# Side-chain swaps in a minibinder against a bacterial SCP2 domain

The site poses a problem of fitting a greasy surface with a polar border. Leucine, methionine and phenylalanine side chains offer room for hydrophobic packing, while nearby charges and exposed backbone need water or hydrogen-bond partners. The target is an SCP2 domain-containing protein from unclassified bacteria, and the binder is an 84-residue minibinder.

Target sequence: MADLSNVKMEELVKGLSKIAKKDVEGKYSFDVTVFDDAGNESLKCGIVFDNGAVEVRDGESGEDDAVLFHIKKGGVETMKAMQIDGLEAAMRFMFDGSIYTTNPAGAEKWFQIFELGEAALEKALS

Starting binder: SNDNDEGLTPEERIQKNALLQLILFMIAYKEVYERLKKLIEKNPDNEELKIAFEILKLAFSGPDPEAGIAILKLIEEVEAKDAQ

In silico complex, binder last:
């Protein structure tokens, strides 16, 4: 159960590259901002998909059309709940402000450019 | 080198957890999206499914956790009915 908490950042970045669809053309960018309990920004990172290649950048991606995701509280308790209660917890958290985007239509692009699902998650983390 | 087990800085832990959360949310979102889309195709006259699909497009946009649960329950109910 705690094995996800031990995944190293470099392994996660390589994992995103493993599940990126190589035959999808175009460039798609995602900026993630993490907030603490006081509402202050604690971290930013950018994820850039470019014709099957994935880069994780320190700080904003720098792309004008990046899809913005805002995550409250750093996410450890949210992640644990989703691992235990699965889809029900995830659906609750998608709608309670724990994770937020200003561009939901842009968020749909995520599942078009990555292989997603439990098998893909295992491939990404192995 | 064998510098394994150094552990992450606090910032690296936050970044890792955020990226992992994002992946988990997108996996869940995709599953619900595809299940709902399939049900709409099989049940084109079911307006509840179409309304749920429009509400799903508002995921990650507002604080209404009961809406997310209601979508999932509707999917489970219609899937059970279709399997009879």
């Amino acid at each position: 159960m705690a094995d996800l908490s031990n995944v190293k950042m470099e392994e996660l970045v390589k994992g995103l590259s493993k599940i990126a669809k190589k035959d999808v053309e175009g460039k798609y960018s995602f900026d993630v901002t993490v907030f603490d309990d006081a509402g202050n920004e604690s971290l930013k990172c950018g994820i850039v998909f470019d014709n099957g290649a994935v880069e994780v950048r320190d700080g904003e991606s720098g792309e004008d059309d990046a899809v913005l995701f805002h995550i409250k509280k750093g996410g450890v308790e949210t992640m644990k709940a989703m691992q235990i209660d699965g889809l029900e917890a995830a659906m609750r958290f998608m709608f309670d402000g724990s994770i937020y985007t200003t561009n939901p239509a842009g968020a749909e692009k995520w599942f078009q450019i990555f292989e997603l699902g439990e098998a893909a998650l295992e491939k990404a983390l192995s | 080198s064998n510098d394994n087990d150094e552990g992450l800085t606090p910032e690296e832990r936050i970044q890792k957890n955020a990226l992992l959360q994002l992946i988990l949310f997108m996996i869940a979102y995709k599953e619900v999206y595809e299940r709902l889309k399939k049900l709409i195709e099989k049940n084109p006259d079911n307006e509840e499914l179409k309304i749920a699909f429009e509400i799903l497009k508002l995921a990650f946009s507002g604080p209404d956790p009961e809406a997310g649960i209601a979508i999932l329950k509707l999917i489970e109910e219609v899937e059970a009915k279709d399997a009879q």

All structures and outcomes here are computed predictions, with nothing measured in a laboratory. Every swap is in the binder, and each candidate is built from and compared with the current lead, initially the starting design.

## 1. Met26→Tyr and Arg35→Gln

This candidate ranks far worse and is set aside. In the binder's first helix, Met26 rests against target Phe69 and Trp110, while Arg35 only grazes target Leu87. The altered binder cannot be placed reliably. A rigid tyrosine may not fit where flexible methionine does, but neither swap is tested alone.

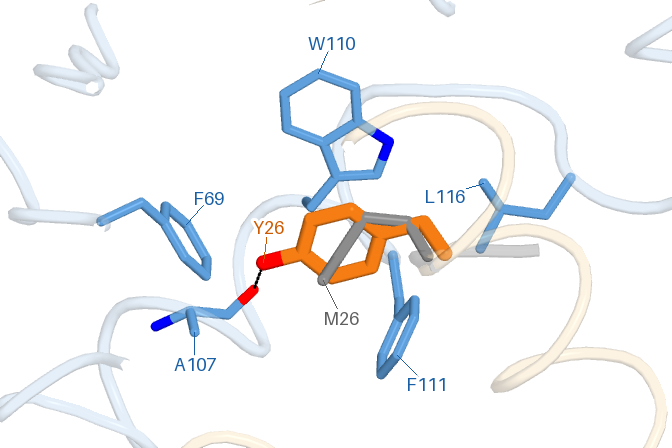
Met26→Tyr near target Phe69 and Trp110, with the old side chain gray, the new one orange and target residues blue. Here and below, any dashes link polar atoms that lie close in one sampled model; the text follows the consensus of the predictions, so the two can differ.

## 2. Ala28→Leu

Predicted affinity is lower, so alanine stays. This first-helix position goes from skimming target Leu87, Ala90 and Met94 to packing against Met82, Leu87 and Ala90. Binder Ile71 meanwhile loses target Phe95, suggesting that the added bulk disturbs packing elsewhere.

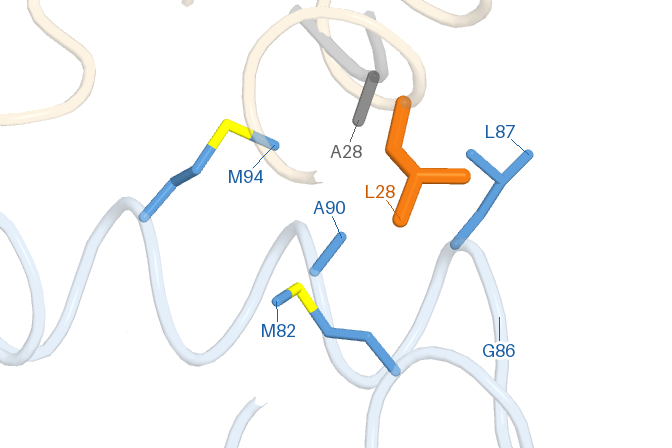
Ala28→Leu beside target Met82, Leu87 and Ala90.

## 3. Ile14→Leu and Tyr33→Phe

The pair ranks about level with the current lead and is not kept. Both sit in the first helix. Leu14 retains target Val34 and Leu43 and adds Ser42, while Phe33 meets target Phe111 as tyrosine did. These conservative swaps appear to preserve the same hydrophobic fit.

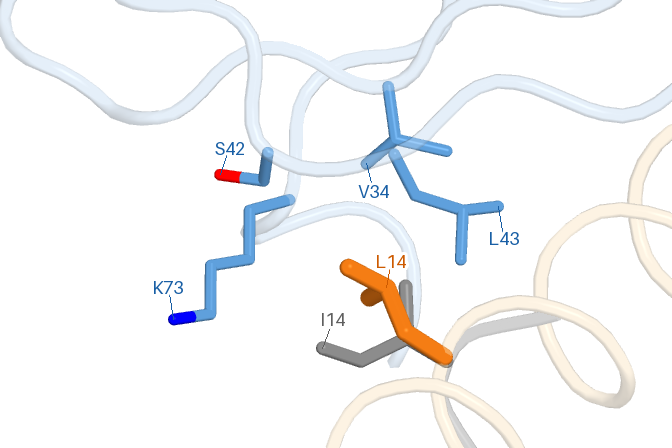
Ile14→Leu with target Val34, Ser42 and Leu43.

## 4. Phe25→Ile

The candidate comes out ahead in the prediction and becomes the current lead. Midway along the first helix, isoleucine keeps target Met82, Met94 and Ile99, gives up Thr78 and Phe93, and reaches Ala90. A compact branched side chain may suit this hydrophobic hollow better than a broad ring.

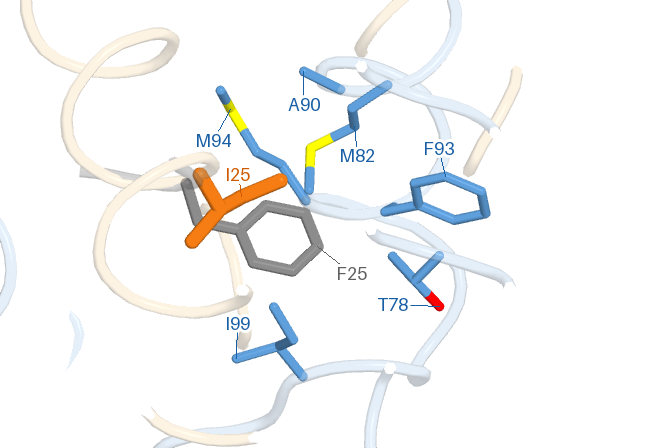
Phe25→Ile among target Met82, Ala90, Phe93, Met94 and Ile99.

## 5. Leu19→Ile

Predicted affinity is essentially unchanged, and leucine remains. The first-helix side chain keeps target Leu12 and Ile47 while trading Met9 for Cys45 and Val56. This nonpolar patch seems to accept either branching pattern.

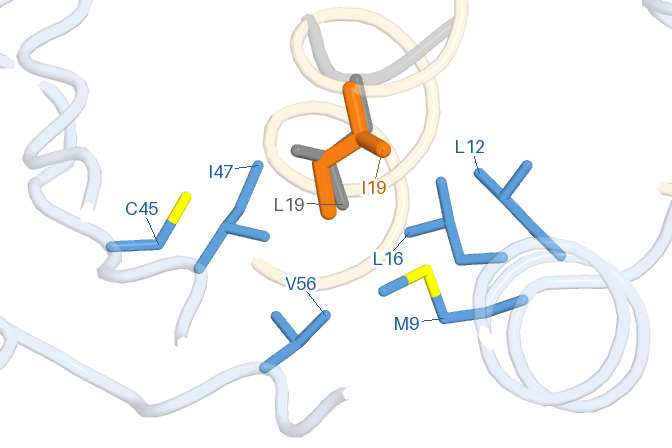
Leu19→Ile near target Met9, Leu12, Cys45, Ile47 and Val56.

## 6. Gln21→Glu

This candidate ranks better and takes over as the current lead. Glutamine, in the first helix, already hydrogen-bonds to the backbone of target Gly75. Glutamate keeps that bond, adds one to target Thr78, and exchanges contact with Met82 for Gly74 and Ile99. Pairing a carboxylate with the threonine hydroxyl plausibly explains the gain.

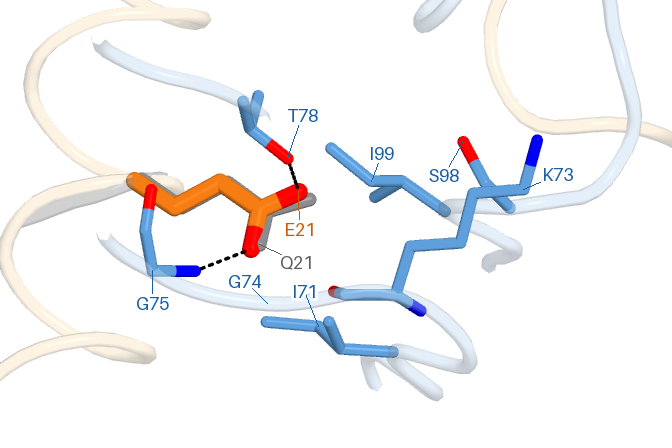
Gln21→Glu beside target Gly74, Gly75, Thr78 and Ile99.

## 7. Ile27→Ala

The result is expected to be a weaker binder and is dropped. From the first helix, isoleucine covers target Leu116, Gly117, Glu118 and Leu121, whereas alanine reaches only Gly117. Binder Met26 also loses target Phe69. The contacts do not show whether the local loss or the wider shift matters more.

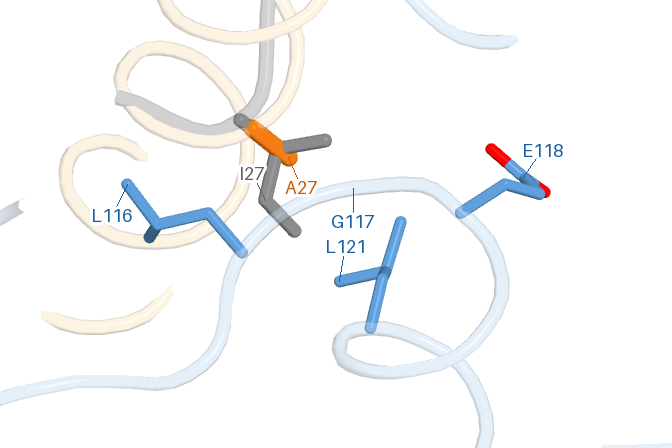
Ile27→Ala facing target Leu116, Gly117, Glu118 and Leu121.

## 8. Leu20→Ile and Ile55→Lys

Predicted affinity is higher, and both swaps carry forward. Ile20, in the first helix, meets the same target residues as leucine: Leu4, Leu12 and Met79. Lys55, in the second helix, largely releases target Phe95, which binder Ala67 now contacts. The contacts offer no clear explanation, and neither swap can be credited alone.

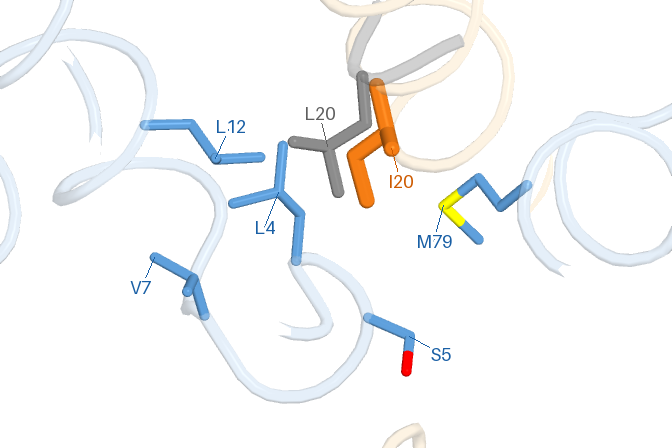
Leu20→Ile with target Leu4, Leu12 and Met79.

## 9. Ile27→Gly

The candidate ranks about the same, leaving the current lead in place. Glycine scarcely reaches target Leu116 and Gly117, where isoleucine packed, while binder Gln15 gains a hydrogen bond to the backbone of target Lys8. Lost bulk alone therefore seems a poor explanation for the alanine result in candidate 7, although the surrounding design differs.

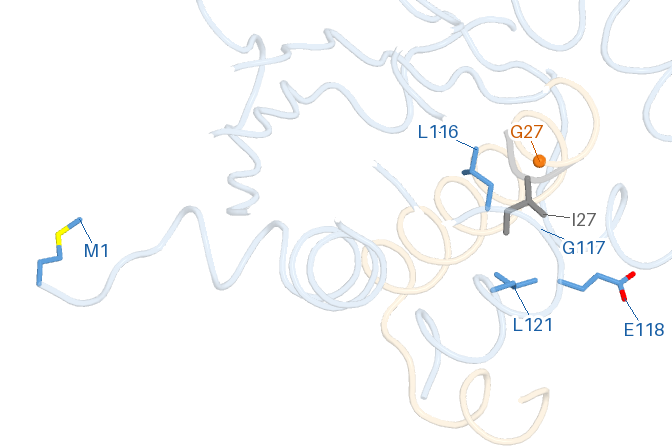
Ile27→Gly next to target Leu116 and Gly117.

## 10. Ile14→Phe, Lys16→Tyr, Lys55→Pro and Asp64→Ile

This set falls far behind in the prediction and is discarded. Phe14 trades target Leu43 for Ser42, and Tyr16 loses lysine's hydrogen bonds to the backbone of target Ser5 and Val7. Pro55 remains marginal to target Phe95, while loop residue Ile64 keeps its backbone bond to Phe95 and adds packing. The lost bonds or a proline-distorted second helix could be responsible.

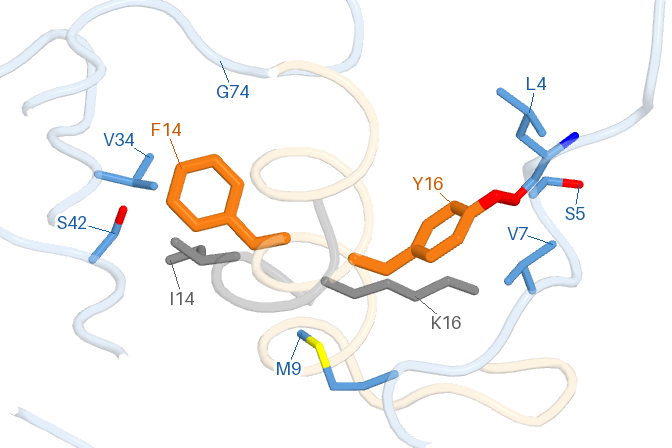
Lys16→Tyr and Ile14→Phe near target Ser5, Val7, Val34 and Ser42.

## 11. Glu31→Trp

Predicted affinity is much lower, so glutamate is retained. Both side chains touch target Leu87 from the first helix, and the large ring finds no new partner. Neighboring binder Lys30 loses its hydrogen bond to the backbone of target Leu116. Crowding is possible, though these modest changes do not explain so large a drop.

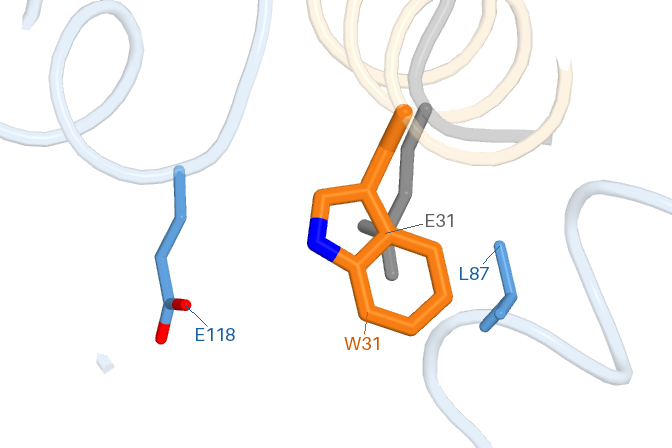
Glu31→Trp with target Leu87 and Glu118.

## 12. Asn4→Asp, Asn17→Asp, Ile27→Gly and Gly62→Ile

The combination is expected to be a stronger binder and becomes the current lead. Loop residues Asp4 and Ile62 have no lasting target contact, and Gly27 again gives up most local packing. In the first helix, Asn17 merely rested on target Gly75, but Asp17 hydrogen-bonds to the backbone of Gly74, Gly75 and Val76.

Backbone NH groups at the start of a target helix suit a carboxylate. That makes Asp17 a plausible contributor, though its effect is not isolated.

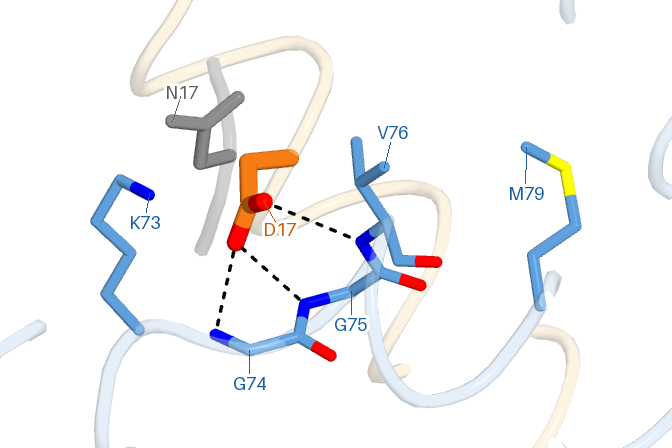
Asn17→Asp beside target Gly74, Gly75 and Val76.

## 13. Asp17→Asn and Gly27→Ala

The candidate ranks worse, and neither swap is adopted. Asn17 replaces aspartate's hydrogen-bond network with a backbone-to-backbone bond to target Gly75, while Ala27 gains packing on target Leu116. The result fits a role for the carboxylate, but alanine at 27 also ranked worse in candidate 7, so either may contribute.

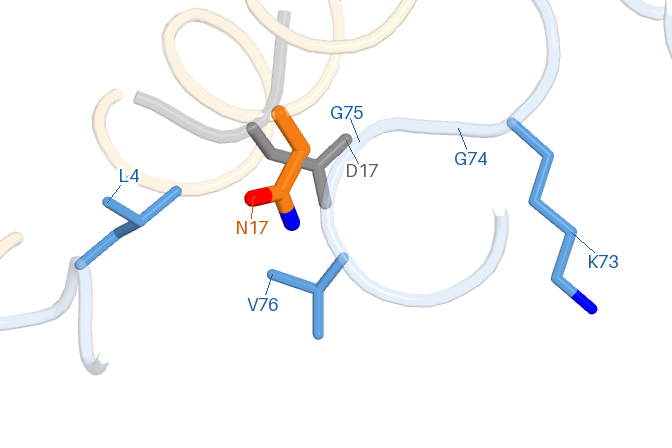
Asp17→Asn near target Gly74, Gly75 and Val76.

## 14. Ile20→Tyr, Met26→Phe, Tyr29→Leu and Ala59→Trp

These swaps rank far worse, and the current lead stands. Tyr20 loses target Gly75, and Phe26 loses target Ala107 and Leu116. Leu29, also in the first helix, keeps target Met94 and Phe111, while loop residue Trp59 extends to target Ile99 and Thr101. The new rings may crowd the site, and one again replaces Met26, but the cause is unresolved.

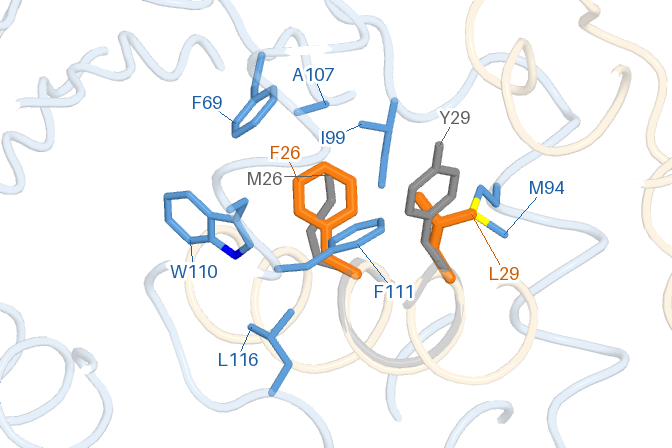
Met26→Phe and Tyr29→Leu among target Phe69, Met94, Trp110 and Phe111.

## 15. Phe60→Leu

The prediction is about even, and phenylalanine stays. Leucine at this loop position loses target Ile99 and Ala107, but keeps Met94 and packs against Thr101. The backbone hydrogen bond to target Thr101 survives, which may help explain why the ring is dispensable.

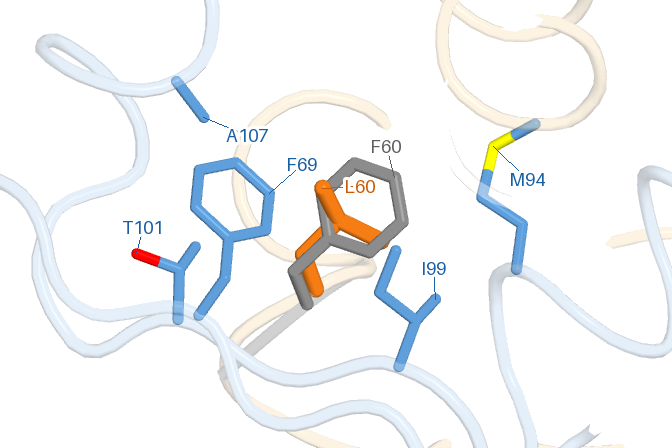
Phe60→Leu with target Met94, Ile99, Thr101 and Ala107.

## 16. Tyr29→Leu and Gly68→Met

Predicted affinity drops sharply, and the pair is rejected. Leu29 still meets target Met94 and Phe111, and Met68, in the third helix, packs on target Phe95, which glycine only brushed. Farther away, binder Asp17 loses its bonds to target Gly74 and Gly75, hinting at a shifted binder. Leu29 is common to this candidate and candidate 14, but is never tested alone.

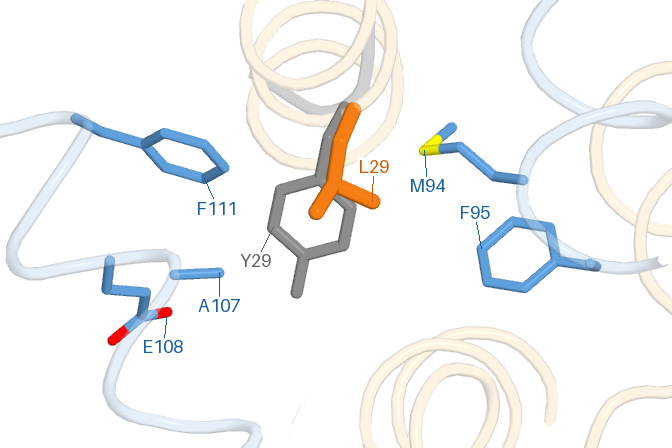
Tyr29→Leu near target Met94 and Phe111.

## 17. Tyr29→Phe and Leu72→Phe

This candidate ranks on a par with the current lead and is not carried forward. Phe29 keeps target Met94 and Phe111 and adds Ala107 and Glu108. Phe72, in the third helix, holds target Leu87 and Glu88 but loses Met91. Alongside the leucine variants, this suggests that the ring at 29 matters more than its hydroxyl.

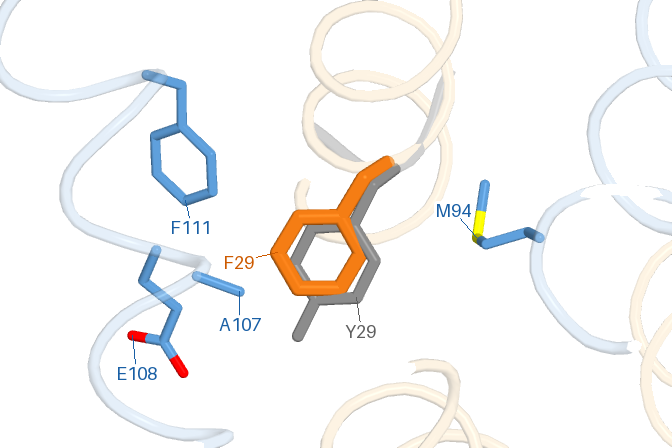
Tyr29→Phe among target Met94, Ala107, Glu108 and Phe111.

## 18. Glu11→Ala

Predicted affinity barely moves, so glutamate remains. Near the start of the first helix, it only skims target Lys8 and Met9, and alanine makes no persistent contact. The position appears peripheral to the interface.

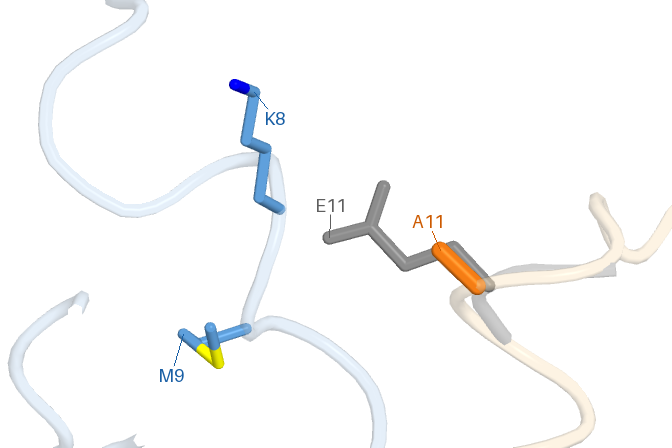
Glu11→Ala beside target Lys8 and Met9.

## The final design

Candidate 12 is the best overall, ranking far better than the start, with a confidently predicted interface. It carries Asn4→Asp, Asn17→Asp, Leu20→Ile, Gln21→Glu, Phe25→Ile, Ile27→Gly, Ile55→Lys and Gly62→Ile.

Final binder: SNDDDEGLTPEERIQKDALIELILIMGAYKEVYERLKKLIEKNPDNEELKIAFEKLKLAFSIPDPEAGIAILKLIEEVEAKDAQ

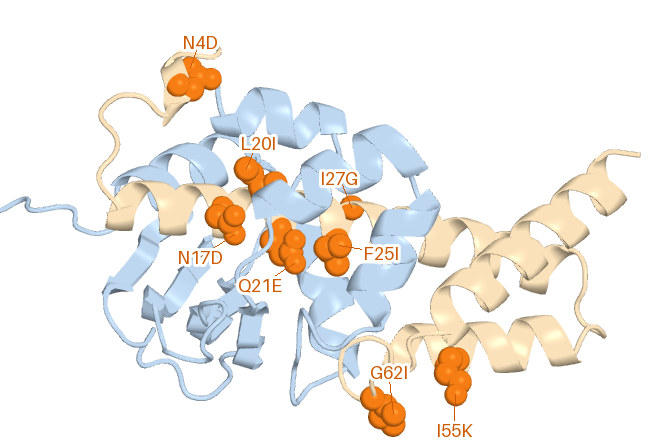
The final complex, with the target pale blue, the binder pale orange and side chains that differ from the start as orange spheres.

## What this target wants from a binder

The predictions favor a first helix with a largely aliphatic face. Binder Leu19, Ile20, Leu22, Ile23 and Leu24 supply much of the packing, and compact Ile25 fits against target Ala90, Phe93, Met94 and Ile99. With less certainty, they favor flexible Met26 against target Phe69 and Trp110, and an aromatic ring at binder position 29 against target Met94 and Phe111.

At the polar border, the predictions favor binder Glu21 bonding to target Thr78 and probably Asp17 meeting the backbone of target Gly74 to Val76. Binder loop residues 60 and 64 bond through their backbones to target Thr101 and Phe95, and position 60 accepts phenylalanine or leucine. Binder Ile71 and Leu72 cover the patch around target Met91.

The clearest swaps to avoid are leucine at binder position 28, tryptophan at 31 and alanine at 27, where glycine is tolerated. Rings at 26 and leucine at 29 are suspect, though seen only alongside other swaps. Overall, the predictions favor well-fitted hydrophobic side chains and well-placed carboxylates over added bulk.